# Mutating a nanobody against an anti-sigma factor antagonist

The target was an anti-sigma factor antagonist from Planctomycetota, possibly a single domain of the full protein.

Target sequence: MTIATAHCFYVERVRDVTVVCFTVNGLDEDNYEAVSEELLEFVTLVTANGPAQVVVELSPIRRIDELGVAMLHALHDSIAEAGGTTIFCRLSPVVSSAIREAGLLSTFDIRNTRGDAMWSF

Starting nanobody (VHH) sequence: EVQLLESGGGLVQPGGSLRLSCAASGRTFSTYKIGWFRQAPGKGREFVATIGGGDDYTYYGDSVKGRFTISRDNSKNTAYLQMNSLRAEDTAVYYCAARDRKKRPGRIGRGKDYWGQGTQVTVSS

Folding the sequences together gives this model.
């Protein structure tokens, strides 16, 4: 499945898992509008035919603020609402800390590598 | 309810090959997803490869893709990891794991992971 025109991330399909790969190095107020719009389009497409299995690879992300964490939380919740599952992987220390400060460590499924995430599915 | 036993490890020169086996006992092997993981001294556990239950779908970690091949023989309740073009960096204890993928669509399986005790692979000239 190809997502048309994704400037902030691209999508890989690995069997029945969809992998979101960011092309930006931050998730913050500077790109909030663009990233949010593209993520909404992504959620609409990936959930159209039922529950989705999604991996979000965060290795490019070295900066994140409260809006960035809120975007990840909204993505997670949107996939969960449609009966799907989201696993986040390859978190930098700054991203891990921001997720902890937001109280989301028990909410998010976080794995070290994409392979560990794929093993879960 | 499943027990796993790895074998086939040993000492090999760089560029050489080894084949690891993971023999399973207990419940129907064919429905379990099988994986190989490894742990080098002083490092965390690293995903190596997985093969799906029922459809033989395979996925490989980036560091081994193109050199390692995972396979299974459900009639013998055994999974294999063929390791070719071995490098010093492949030195590790290799573990077999099994996971029952019976779960609701879109949810992570809640079944127990089963692990073997490991087999040592050493690549040294």
């Amino acid at each position: 499945m190809t997502i048309a025109t994704a400037h902030c991330f691209y999508v890989e399909r690995v069997r029945d898992v969809t992998v979101v790969c960011f092309t930006v190095n931050g998730l913050d107020e500077d790109n909030y509008e663009a990233v949010s719009e593209e993520l909404l389009e992504f959620v609409t497409l990936v959930t159209a035919n039922g529950p989705a299995q999604v991996v979000v690879e965060l290795s490019p992300i070295r900066r994140i603020d409260e809006l960035g964490v809120a975007m990840l939380h909204a993505l997670h919740d949107s996939i969960a609402e449609a009966g799907g599952t989201t696993i986040f992987c390859r978190l930098s220390p700054v991203v891990s800390s921001a997720i902890r400060e937001a109280g989301l460590l028990s909410t998010f499924d976080i794995r070290n590598t994409r392979g560990d995430a794929m093993w879960s599915f | 309810e499943v027990q796993l036993l790895e074998s086939g490890g040993g000492l090999v020169q760089p560029g050489g090959s080894l084949r690891l086996s993971c023999a399973a006992s207990g419940r129907t092997f064919s429905t379990y997803k099988i994986g190989w993981f490894r742990q080098a001294p002083g490092k965390g556990r690293e995903f190596v490869a997985t093969i799906g239950g029922g459809d033989d779908y395979t996925y490989y970690g980036d560091s081994v893709k193109g050199r390692f091949t995972i396979s299974r023989d459900n009639s013998k309740n055994t999974a294999y990891l063929q390791m070719n073009s071995l490098r010093a960096e492949d030195t590790a204890v290799y573990y077999c794991a099994a996971r029952d993928r019976k779960k609701r669509p879109g949810r992570i399986g809640r079944g127990k992971d089963y692990w073997g005790q490991g087999t040592q692979v050493t690549v040294s000239s």

Residues are numbered sequentially along each chain, without an antibody numbering scheme. Every structure and binding effect described here was predicted by computation, and none was measured.

The site comprised the target's C-terminal helix (R114 to S120), the terminal F121, and neighboring strand and loop residues including V14, R15 and T85. In the starting model, the binder's K33, F37, T50, A97 and R99 surrounded target W119, and K33 also hydrogen-bonded to the backbone of target M118 and W119. CDR2 lay over target V14 and R15, with binder D55 forming a salt bridge to R15, while CDR3 reached across to target T85.

Each variant added one mutation to the running best, initially the starting nanobody, and was compared with it.

## Variant 1: I108L

In the binder's CDR3, I108 rested against target T85, I87 and S120. Its replacement by leucine was predicted to be deleterious, and the mutation was dropped. The variant could not be placed reliably on the target, so its contacts are unknown. Leucine is the same size as isoleucine but branches farther from the backbone, a shape that may have suited this surface less well.

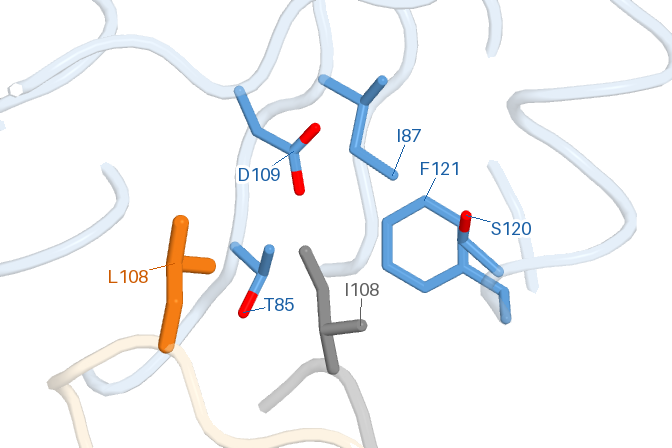
I108L, with the variant laid onto the earlier pose, showing the old side chain in gray, the new one in orange and target T85, I87, D109, S120 and F121 in blue. The close-ups each come from a single predicted structure, whose polar contacts are dashed; the text goes by what most predictions agree on, which may be fewer bonds.

## Variant 2: Y57F

Y57F removed the hydroxyl from a CDR2 ring that lay against target V14 and R15. The modelled interface improved greatly, and this variant became the running best. F57 kept those contacts and also reached target M118. Elsewhere, binder K103 gained a hydrogen bond to target Q53, and binder I108 met target F121. A wholly nonpolar ring probably suited this patch because a hydroxyl is costly to shield from water without a partner.

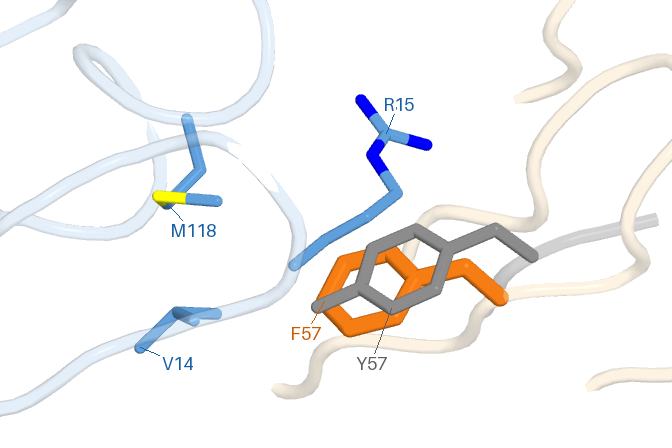
Y57F beside target V14, R15 and M118.

## Variant 3: G109R

The binder's G109, in CDR3, made a backbone-to-backbone hydrogen bond with target S120. With arginine here, the variant came out ahead in the prediction and became the running best. R109 preserved that bond, lay against target F121 and hydrogen-bonded to its backbone. Binder K33 lost a bond to the same backbone, and binder R101 no longer sat near the like-charged target R15. Arginine's long stem and hydrogen-bonding tip plausibly gave it a good hold on the end of the target chain.

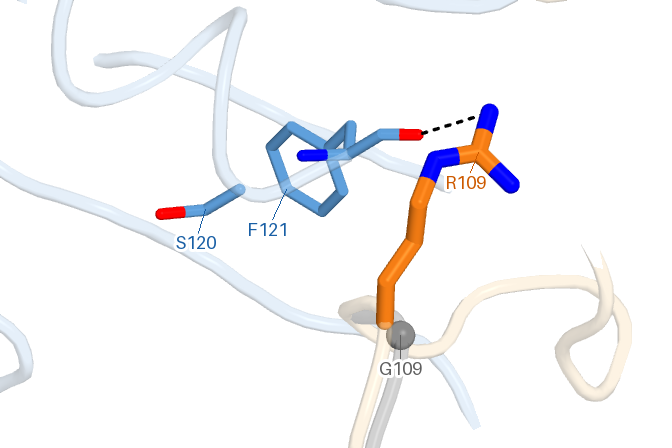
G109R beside target S120 and F121.

## Variant 4: R109I

Isoleucine next replaced R109, the binder residue engaging target S120 and F121. This was predicted to destabilize the complex severely, and arginine was retained. I109 made no lasting contact with the target, although binder I108 picked up target T85. Even the backbone bond that glycine had managed was gone, suggesting that the β-branched side chain disturbed the loop as well as lacking a polar tip.

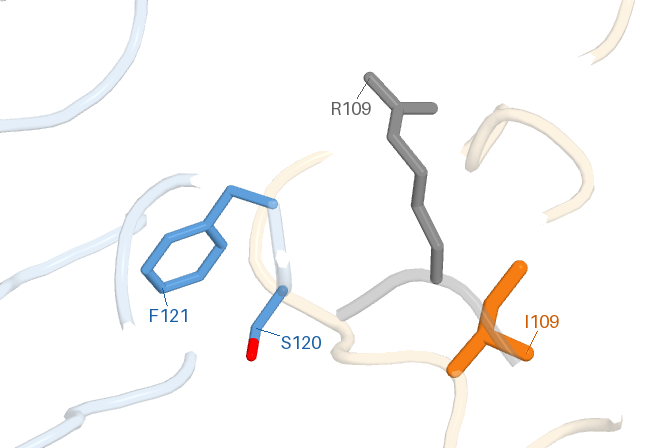
R109I with target S120 and F121.

## Variant 5: F57Y

F57Y restored the hydroxyl to the CDR2 ring, which at this stage touched target V14 and R15. The variant came out behind in the prediction, so F57 stayed. Tyrosine touched the same residues, and the contacts alone did not explain the difference. The result nevertheless agreed with variant 2, supporting the inference that the hydroxyl was unwelcome here.

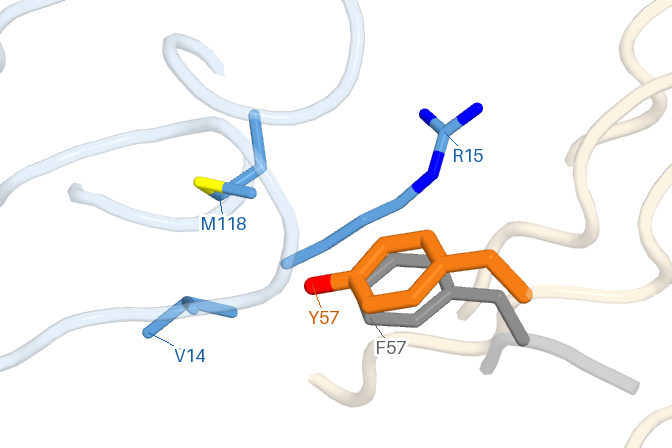
F57Y near target V14, R15 and M118.

## Variant 6: R107Y

The binder's R107, in CDR3, only grazed target Q53, G83, G84, T85 and F121. The modelled interface deteriorated when tyrosine took its place, and the mutation was discarded. Y107 kept only faint contact with Q53 and T85. A flexible, charged side chain may have suited this edge of the site better than a rigid ring, though such light contacts are thin evidence.

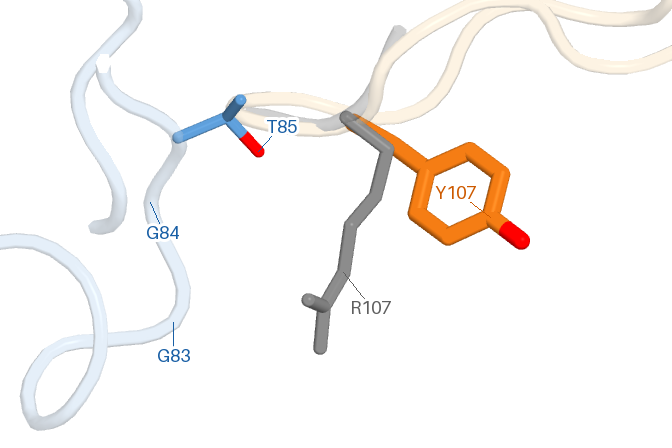
R107Y near target G83, G84 and T85.

## Variant 7: G106S

G106S added a small side chain where the CDR3 backbone hydrogen-bonded to target T85. It was predicted to be strongly deleterious, and glycine was kept. S106 touched target P51 and still bonded to T85, but the backbone-to-backbone bond was lost. Binder I108 gained contact with T85, and binder R101 again approached the like-charged target R15. Glycine probably allowed a close approach, or a backbone conformation, that serine could not match.

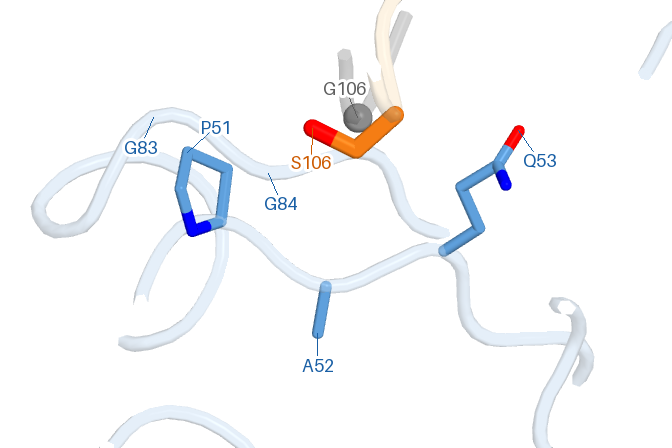
G106S with target P51, A52, Q53, G83 and G84.

## Variant 8: T50L

In CDR2, T50 sat against target W119. Exchanging it for the larger, nonpolar leucine was predicted to be neutral, and the running best kept threonine. L50 touched target M118 as well as W119. There appeared to be room for the larger residue, but the added contact brought no evident benefit.

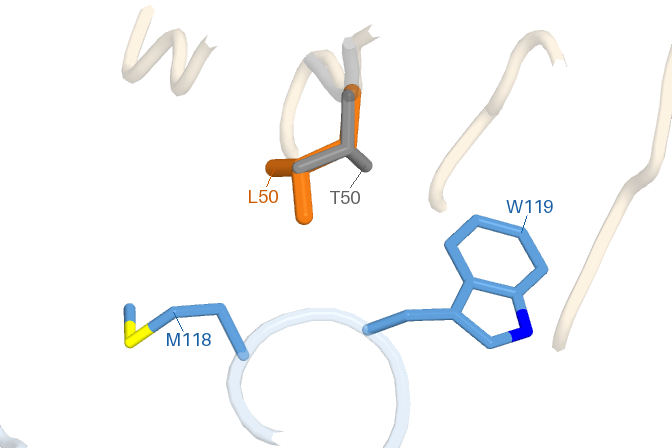
T50L beside target M118 and W119.

## Variant 9: Y59R

The binder's Y59, also in CDR2, spanned target V14, R114, G115 and M118. Substituting arginine left the variant far behind in the prediction, and it was set aside. No dependable binding arrangement emerged. The likely cost was the loss of a broad ring lying against the helix, perhaps compounded by a positive charge near target R114.

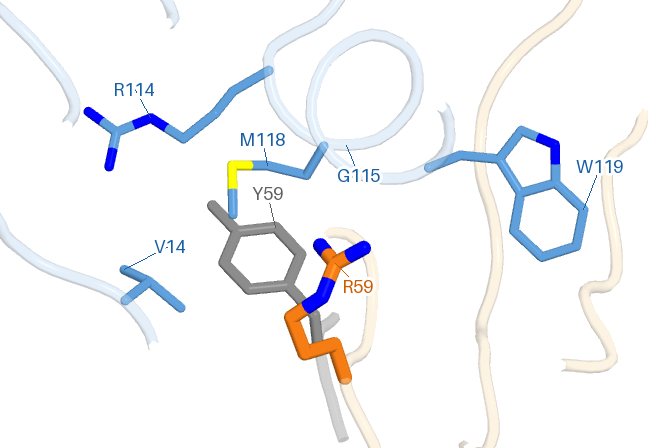
Y59R with target V14, R114, G115, M118 and W119.

## Variant 10: D113P

Near the end of CDR3, D113 made only glancing contact with target W119. Proline at this position was predicted to stabilize the complex, and the variant became the running best. P113 settled against W119, while binder T50 lost its contact with that residue. A nonpolar ring is a more natural neighbor for tryptophan than a carboxylate is, and proline may also have stiffened the loop.

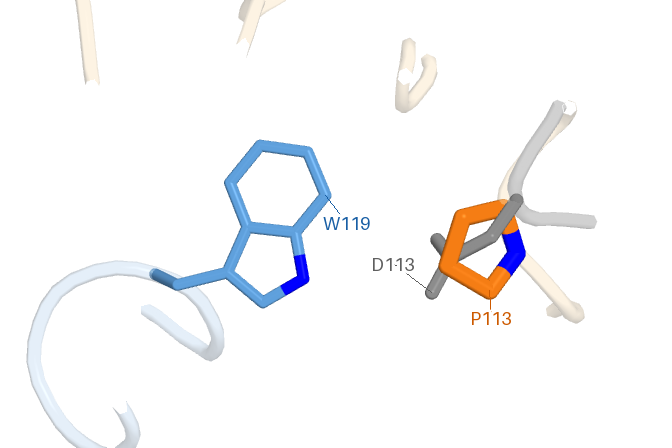
D113P beside target W119.

## Variant 11: K103G

K103G removed a CDR3 side chain that by now had no persistent contact with the target. The modelled interface deteriorated, so lysine remained. G103 had no persistent contact either, leaving no direct explanation. Glycine may have made the loop too flexible.

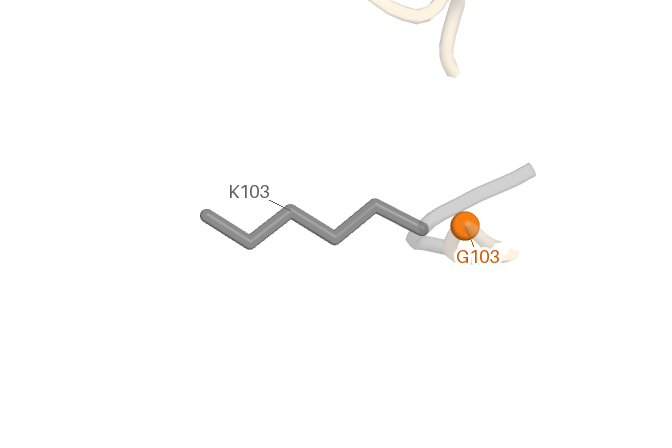
K103G, with no target residue close enough to be drawn.

## Variant 12: A98L

The binder's A98, at the base of CDR3, merely brushed target W119. A change to leucine came out about level in the prediction and was not carried forward. L98 was just as marginal a neighbor of W119, so its extra bulk was probably directed away from the interface.

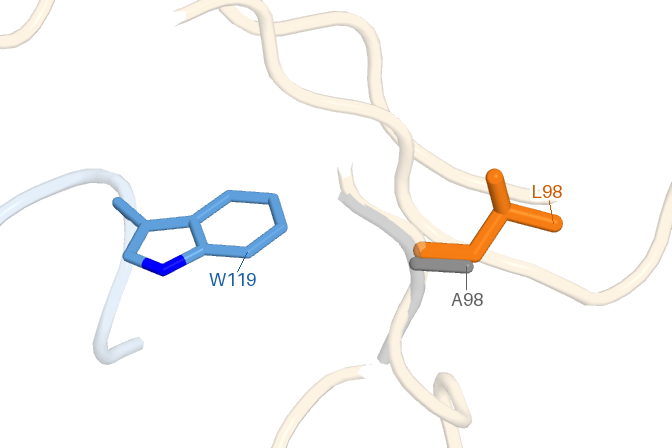
A98L near target W119.

## Variant 13: R99K

R99K kept the positive charge of a CDR3 residue lying against target W119. The mutation was predicted to be deleterious and was not adopted. K99 still touched W119, so the difference was not a simple loss of contact. Arginine's flat guanidinium group can stack on an aromatic ring, which lysine's amine may have imitated poorly.

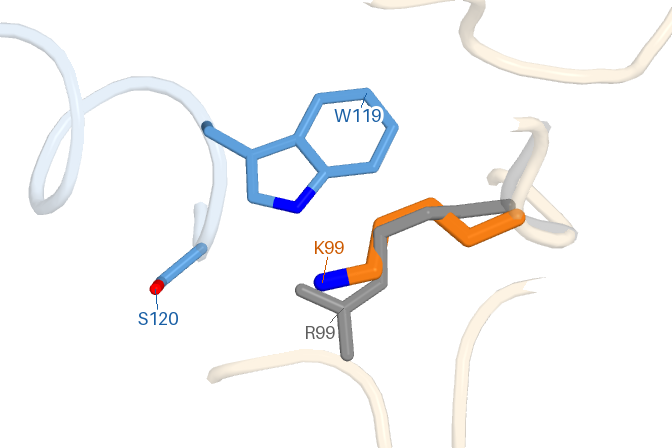
R99K with target W119 and S120.

## Variant 14: F57W

F57W enlarged the CDR2 ring that covered target V14 and R15. In the prediction it came out behind, and phenylalanine was kept. W57 retained both contacts and added target M118, so reaching M118 was not enough to improve a design. Tryptophan and tyrosine are both larger and more polar than phenylalanine, and either property could account for their poorer showing.

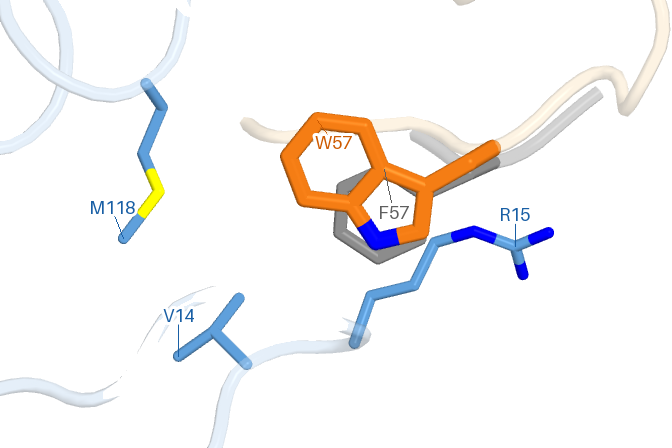
F57W beside target V14, R15 and M118.

## Variant 15: Y59H

Histidine offered a smaller aromatic ring in place of the binder's Y59, which contacted target V14, R114, G115 and M118. A large destabilization of the complex was predicted, and tyrosine stayed. As with arginine, the position of the binder became uncertain. Histidine is mostly uncharged at neutral pH, so the shared problem was more likely the loss of tyrosine's size and shape than charge alone.

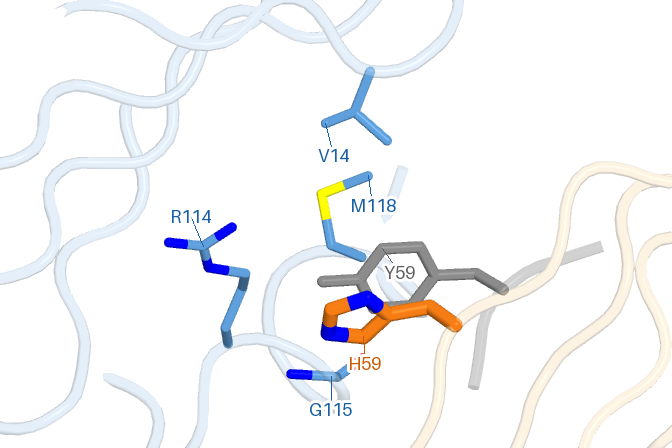
Y59H with target V14, R114, G115 and M118.

## Variant 16: K102D

K102D reversed the charge of a CDR3 residue that had no stable contact with the target. The effect was predicted to be neutral, and the running best was unchanged. D102 likewise found no stable partner, consistent with a position facing mostly solvent.

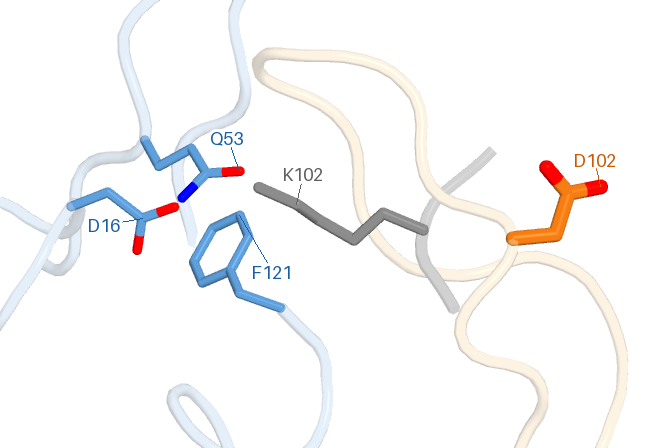
K102D with target D16, Q53 and F121.

## The resulting design

The best design overall was variant 10, which combined Y57F, G109R and D113P. It came out far ahead of the starting nanobody in the prediction, and its interface was modelled with confidence.

Final sequence: EVQLLESGGGLVQPGGSLRLSCAASGRTFSTYKIGWFRQAPGKGREFVATIGGGDDFTYYGDSVKGRFTISRDNSKNTAYLQMNSLRAEDTAVYYCAARDRKKRPGRIRRGKPYWGQGTQVTVSS

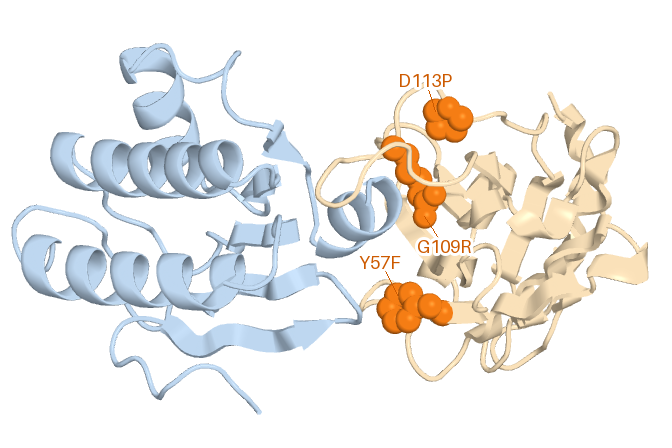
The whole final complex, with the target in pale blue, the binder in pale orange and the side chains that differ from the start as orange spheres.

## What the target asks of a binder

The predictions favored enclosing target W119 with rings and long side chains. Binder K33, F37, F47, A97, R99 and P113 did this in the final model, with arginine preferred to lysine at 99 and proline to aspartate at 113. The hydrogen bonds from binder K33 to the helix backbone and the salt bridge from binder D55 to target R15 were also present, but were never tested by mutation.

In CDR2, the predictions favored phenylalanine at 57, over target V14 and R15, and tyrosine at 59, against the helix. In CDR3, they favored glycine at 106 for backbone pairing with target T85, isoleucine at 108, and arginine at 109 to hold target S120 and F121.

The largest predicted penalties came from replacing Y59, adding a side chain at 106 and placing isoleucine at 109. Larger, more polar rings at 57, leucine at 108, tyrosine at 107 and glycine at 103 were also disfavored. Extra bulk at 50 or 98 and charge reversal at 102 were tolerated without predicted gain.